The target is an Rrf2 family transcriptional regulator from Candidatus Aminicenantes bacterium.

Target sequence: MKIPARIRYAVRILIELGKKKREPLPLHEIEKTQRVSSKFAKQILQPLERFGLVEGRRGRGGGYCLRLEPDKITLMDIFQAMGESMHLAPCLEAVGLCPRENYCGARDVWESLERILTDYFGRTTIRDLINKEQATGPD

Starting binder sequence: SNEAKKAAEAEVEKLLKEFKKVVDKVKKRREEEGEEPTDKEKEEMSEYMLKMNRIIQKYKLPKKFQERIQELFKQVQ

Predicted starting complex, target first:
Amino acid sequence: MKIPARIRYAVRILIELGKKKREPLPLHEIEKTQRVSSKFAKQILQPLERFGLVEGRRGRGGGYCLRLEPDKITLMDIFQAMGESMHLAPCLEAVGLCPRENYCGARDVWESLERILTDYFGRTTIRDLINKEQATGPD
Amino acid sequence: SNEAKKAAEAEVEKLLKEFKKVVDKVKKRREEEGEEPTDKEKEEMSEYMLKMNRIIQKYKLPKKFQERIQELFKQVQ
């Protein structure tokens, strides 16, 4: 199982925005620091903006900033904003996808693990991640 | 359960009504006074959206609820 690239970059971008205390971070700085194209950066930022997590500001001195304090944004919010489902197995994506659905002993285990991950990501905030980065920096 | 899902839908409907009040207030002020939402109003709207979307995700509510949130938010973007 791998965390999608769109999620990984969305998390990194939101951390950088959260450090800025509502000052806009220009798109070109996001492109430079994350080493991504303008197109890819916008593919991340547009869903975040539609979901109400970030705001784009136009003009000189423009860029992107958070619409919420970092402690109010969870990792699960980012998954939902990006339209990414977190499923450990294909059989959990919908009822009726697996011919073994009615007798598979492992399905309950996968579902339980998925719930644990969902709960953990639902409690982990962008503030927590900012704090972790600051804790590992110079004293 | 079916009862928990029904209660979750009722909660989202309640939150949608409250969110709409904020959206309408912001929209009216923009139209009449030319003023954009304050940072606090932007935060409030986003907080309503998050609260609703989390309920929708947790209880796997129909996609129409997400669409209604977006229709309202679009009015003030």

All structures and outcomes below are model-based predictions, and none has been checked by experiment.

The first mutant carries K42N, in the binder's second helix, and predicted affinity falls. Lysine forms a salt bridge with E55 on a target strand and rests against the target's R67. Asparagine hydrogen-bonds to both, but a neutral amide probably cannot make up for the lost charge pair. The starting binder remains the parent sequence.

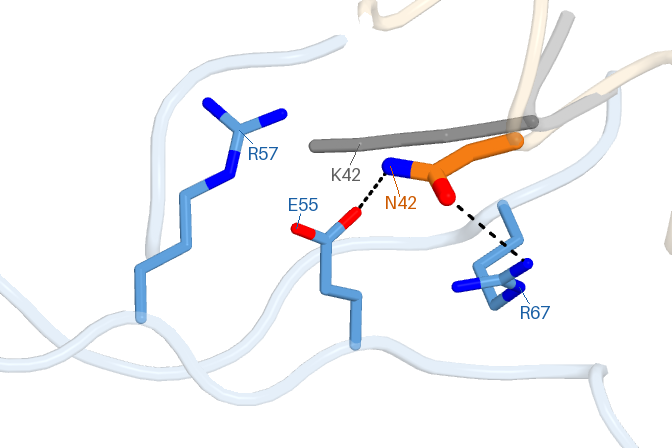
K42N beside target E55, R57 and R67, with the old side chain gray, the new one orange and target residues blue. Dashes in these pictures mark polar contacts in a single prediction; only those that persist from model to model count as bonds in the text.

With M45Q and N53Y together, both in the second helix, predicted affinity rises sharply. Methionine only grazes the target's R67, whereas glutamine hydrogen-bonds to it. Tyrosine keeps asparagine's contacts with target F51 and Q80, while offering F51 an aromatic partner. Either substitution could account for the gain, and both enter the parent sequence.

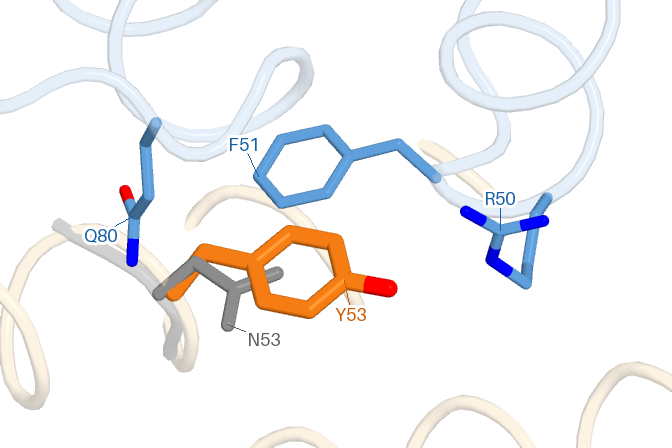
N53Y with target R50, F51 and Q80.

The L50T mutant scores far below the parent sequence. Leucine, midway along the same helix, nestles among the target's F51, L53, L68 and D77. Threonine is shorter and partly polar, and only brushes L53 and L68, so it likely leaves this mostly hydrophobic patch underfilled.

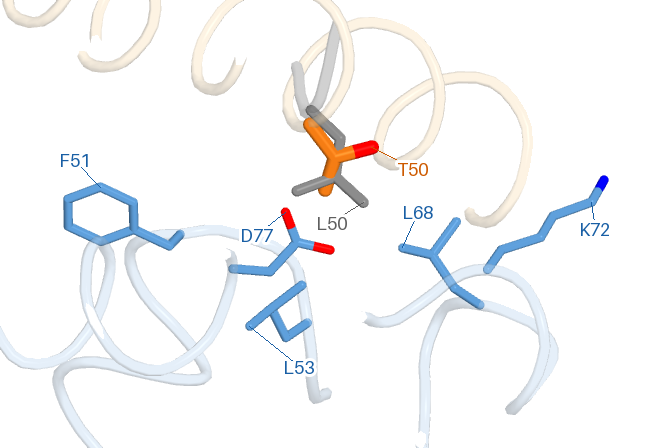
L50T amid target F51, L53, L68, K72 and D77.

K63E, in the binder's third helix, leaves predicted affinity essentially unchanged. Neither side chain makes lasting contact with the target, which may be why a full charge reversal is tolerated. The parent sequence keeps its lysine.

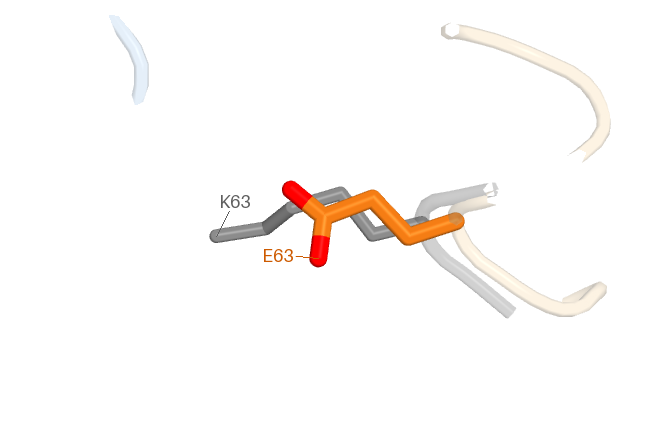
K63E, with no target residue near enough to draw.

The Y53R mutant scores level with the parent sequence. Like tyrosine, arginine lies against target F51, and its backbone still hydrogen-bonds to Q80. A long side chain with a flat end can apparently stand in for the ring, though tyrosine is retained.

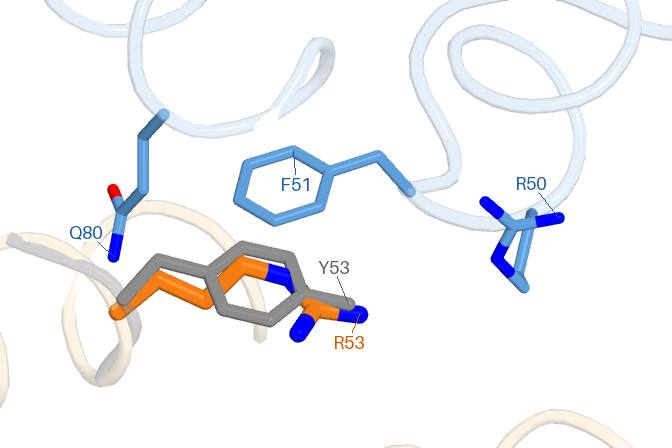
Y53R near target R50, F51 and Q80.

Combining K21A with Q57E makes little difference to predicted affinity. Position 21, in the binder's first helix, has no steady target partner before or after. At 57, in the second helix, glutamate has much the same shape as glutamine and leans on the target's Q80 just as it does. Neither substitution is kept.

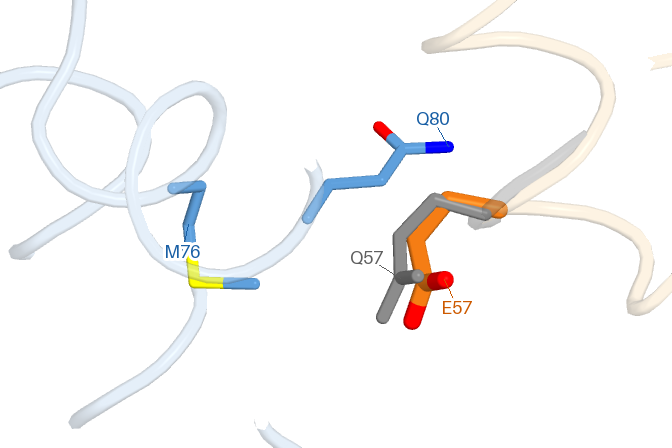
Q57E beside target M76 and Q80.

K42E brings a steep fall in predicted affinity. The backbone hydrogen bond to target R67 survives, but the salt bridge to E55 gives way to two neighboring negative charges. Repulsion added to lost attraction would explain why glutamate costs more than asparagine.

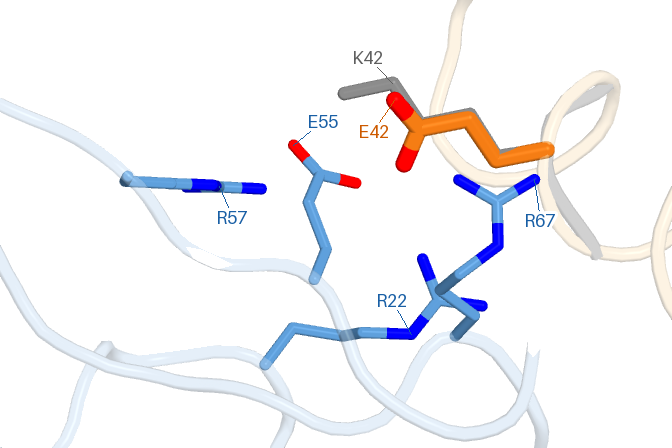
K42E among target R22, E55, R57 and R67.

For Y53E, predicted affinity falls a long way. Tyrosine's contacts are with target F51 and Q80, but the mutant cannot be placed reliably on the target, so its own are unknown. Since arginine is tolerated, the trouble may be glutamate's negative charge or shorter reach.

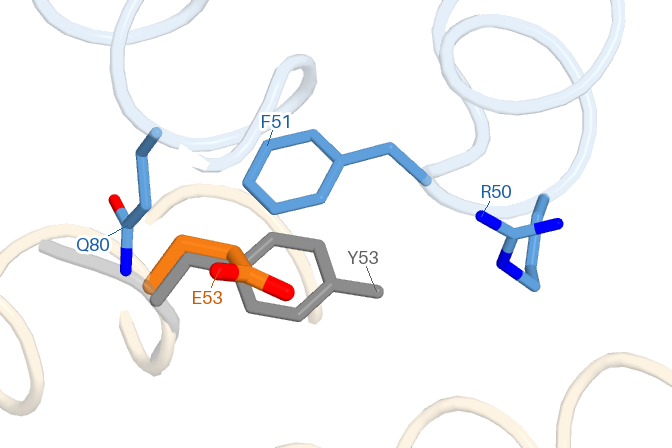
Y53E, overlaid on the parent sequence's pose, with target R50, F51 and Q80.

The double mutant K42Y and E47Y scores far below the parent sequence. Y42 touches and hydrogen-bonds to target E55 but cannot form a salt bridge. One turn or so along the helix, Y47 gives up glutamate's salt bridge to target K72 and only skims L68. The binder's E43 also loses its pairing with K72. These lost charge pairs are a plausible cause, though this mutant alone cannot divide the cost between the substitutions.

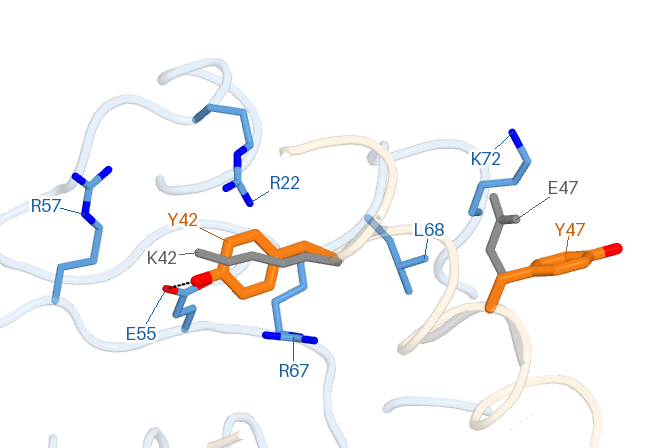
K42Y and E47Y with target R22, E55, R57, R67, L68 and K72.

With K42T, predicted affinity falls heavily. Threonine still touches target R67 but loses E55 and the backbone hydrogen bond, and the binder's D39 no longer pairs with target R57. A short, branched side chain seems unable to hold this end of the helix against the target.

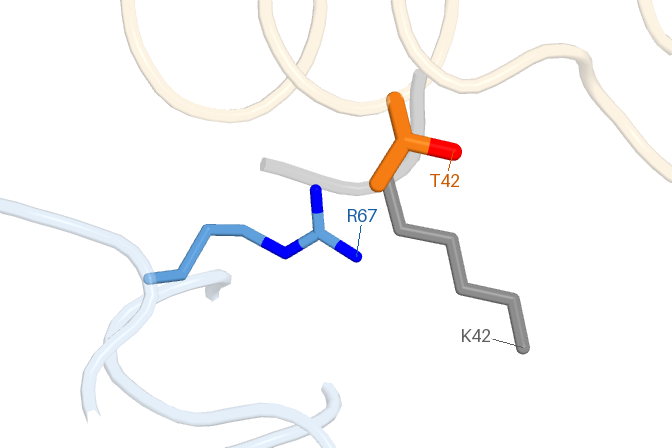
K42T beside target R67, with the old binder overlaid on the new pose.

K42Y on its own scores below the parent sequence. The ring lies against target E55 and R67, preserving some contact without lysine's salt bridge. The fall is smaller than in the double mutant, which suggests that E47Y adds a cost of its own and that the acid facing K72 matters.

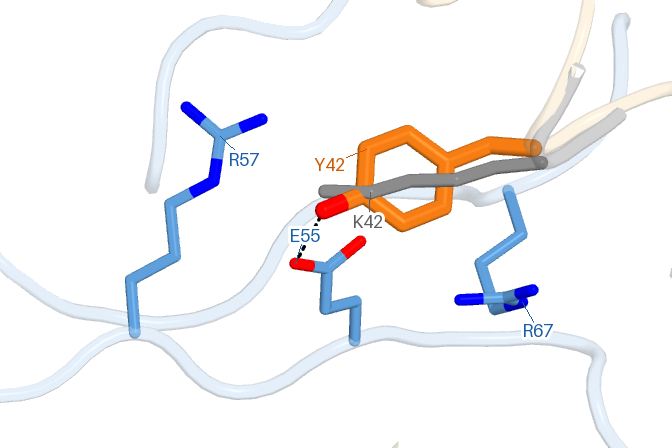
K42Y with target E55, R57 and R67.

Predicted affinity falls sharply with E43H. This second-helix glutamate forms salt bridges with target R22 and K72 and hydrogen-bonds to the backbone of E69. Histidine keeps only the contact with L68, and the binder's E47 also parts from K72. The two basic target residues appear to need an acidic partner here.

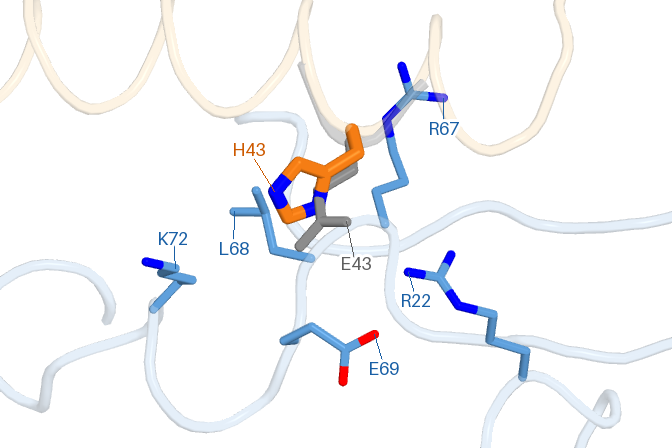
E43H among target R22, R67, L68, E69 and K72.

The L50E mutant scores far below the parent sequence, and its position on the target is too uncertain for contacts to be read. Leucine sits against target F51, L53 and L68, close to D77. A carboxylate would probably suit this spot poorly, shedding water to lie among nonpolar groups and beside another acid.

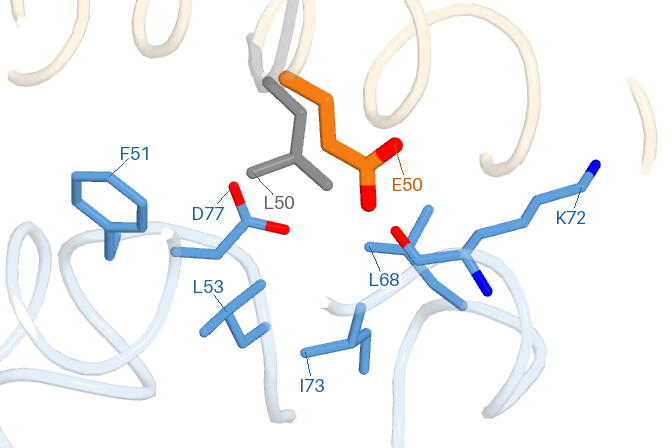
L50E, overlaid on the parent sequence's pose, with target F51, L53, L68, K72, I73 and D77.

Q45L together with L50M produces a large fall in predicted affinity. Leucine at 45 cannot make glutamine's hydrogen bond to target R67. Methionine at 50 retains F51, L53 and L68 but loses D77, and the binder's E43 and E47 shed some contacts too. The missing hydrogen bond, an altered hydrophobic fit or both may be responsible.

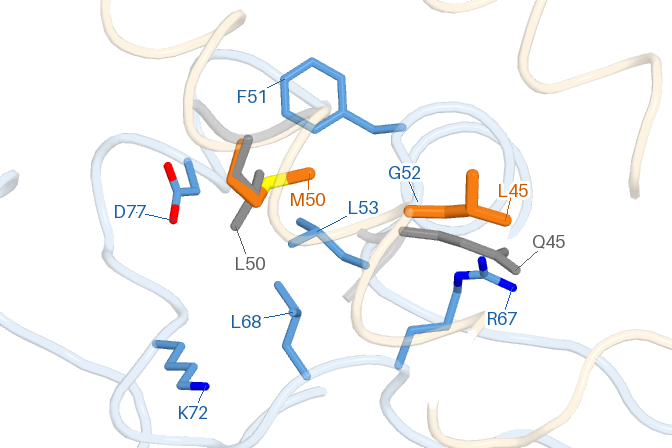
L50M and Q45L with target F51, G52, L53, R67, L68, K72 and D77.

A mutant carrying Y53E and Q57N also scores far below the parent sequence. Both original residues contact target Q80, but no dependable arrangement emerges for their replacements. Y53E alone is already very costly, so little can be learned about shortening the side chain at 57.

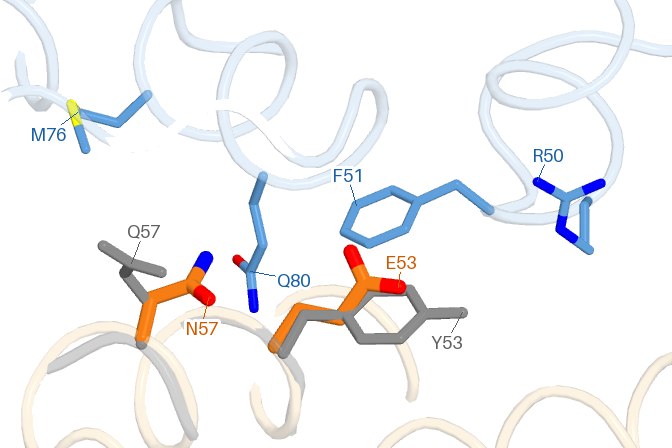
Y53E and Q57N, overlaid on the parent sequence's pose, with target R50, F51, M76 and Q80.

When F73N is paired with Q77H, predicted affinity falls steeply. In the binder's third helix, phenylalanine covers target R50, G52 and R67, whereas the small, polar asparagine only grazes E49 and R50. At the binder's C-terminus, position 77 trades a faint contact with E49 for one with R67. Losing the ring is the likelier cause, but neither substitution is tested alone.

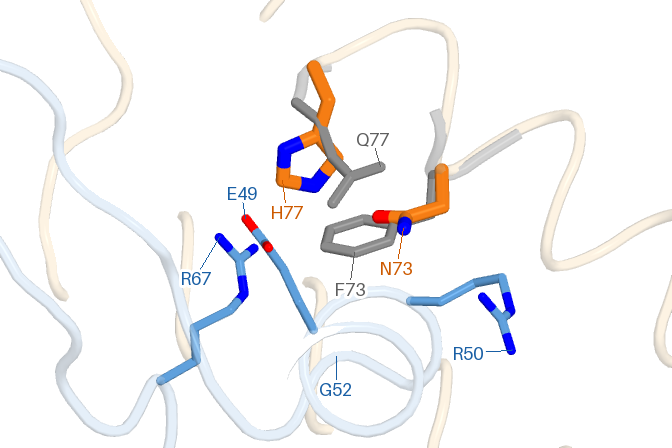
F73N and Q77H near target E49, R50, G52 and R67.

With E31K, in the binder's first helix, predicted affinity rises. Neither side chain holds a contact with the target. Elsewhere, binder Y53 and Q77 gain hydrogen bonds to the backbones of target F51 and E49, while binder M49 leaves G52. The effect is presumably indirect, and the contacts do not show how it arises. E31K joins the parent sequence.

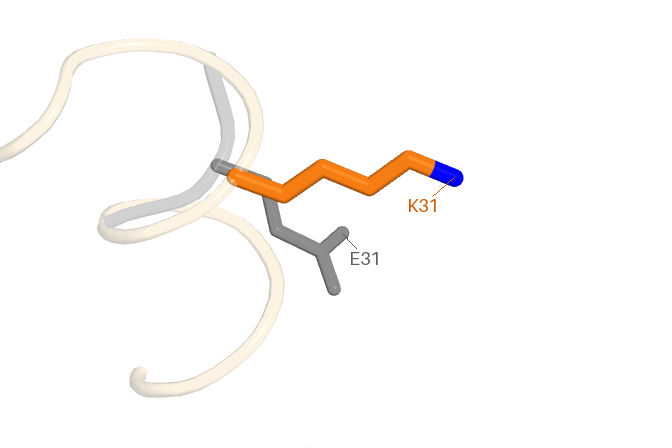
E31K, with no target residue near enough to draw.

The K42D mutant scores far below this new parent sequence. Aspartate forms salt bridges with target R22 and R67, but it puts a negative charge beside E55, and binder E43 and Y53 each lose a hydrogen bond to the target backbone. As with glutamate, trading attraction to E55 for repulsion seems to outweigh any gain.

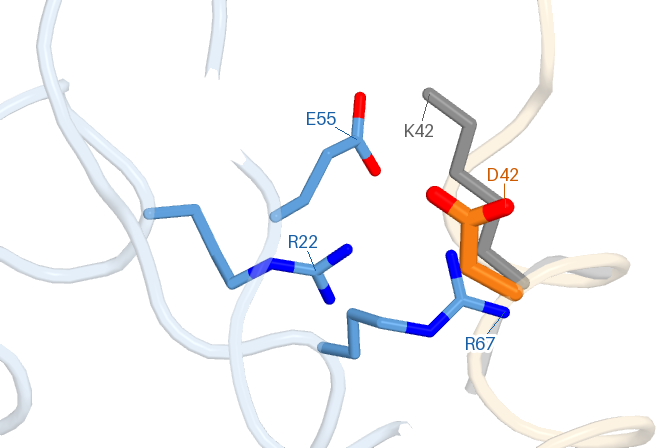
K42D with target R22, E55 and R67.

The best design carries E31K, M45Q and N53Y. It scores far above the starting binder, and its interface is predicted with confidence.

Final binder sequence: SNEAKKAAEAEVEKLLKEFKKVVDKVKKRRKEEGEEPTDKEKEEQSEYMLKMYRIIQKYKLPKKFQERIQELFKQVQ

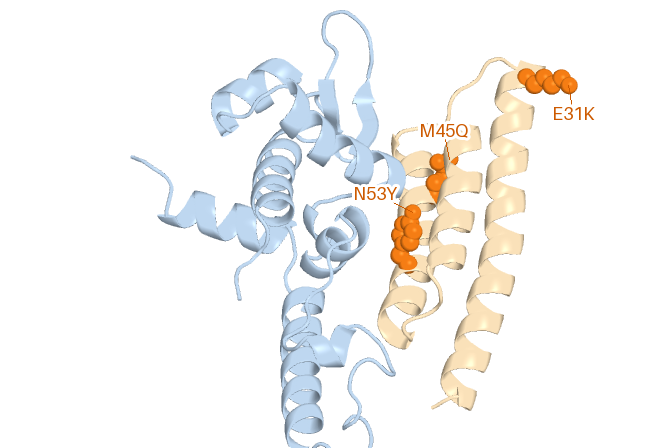
The whole final complex, with the target pale blue, the binder pale orange and the side chains that differ from the start as orange spheres.

The predictions favor a binder whose second helix presents a hydrophobic center flanked by matched charges. Position 50 prefers leucine, fitted against target F51, L53 and L68. Position 42 prefers lysine, paired with E55, while acids at 43 and 47 meet R22 and K72. Position 53 accepts tyrosine or arginine against F51, and 57 tolerates glutamine or glutamate beside Q80. A hydrogen-bonding glutamine at 45 and an aromatic ring at 73, both reaching R67, look useful, although each is tested only alongside another substitution. Lysine at 31 is favored despite lying outside the interface.

The changes to avoid are acidic or neutral replacements for K42, loss of the acids at 43 or 47, a short polar or acidic side chain at 50, and glutamate at 53.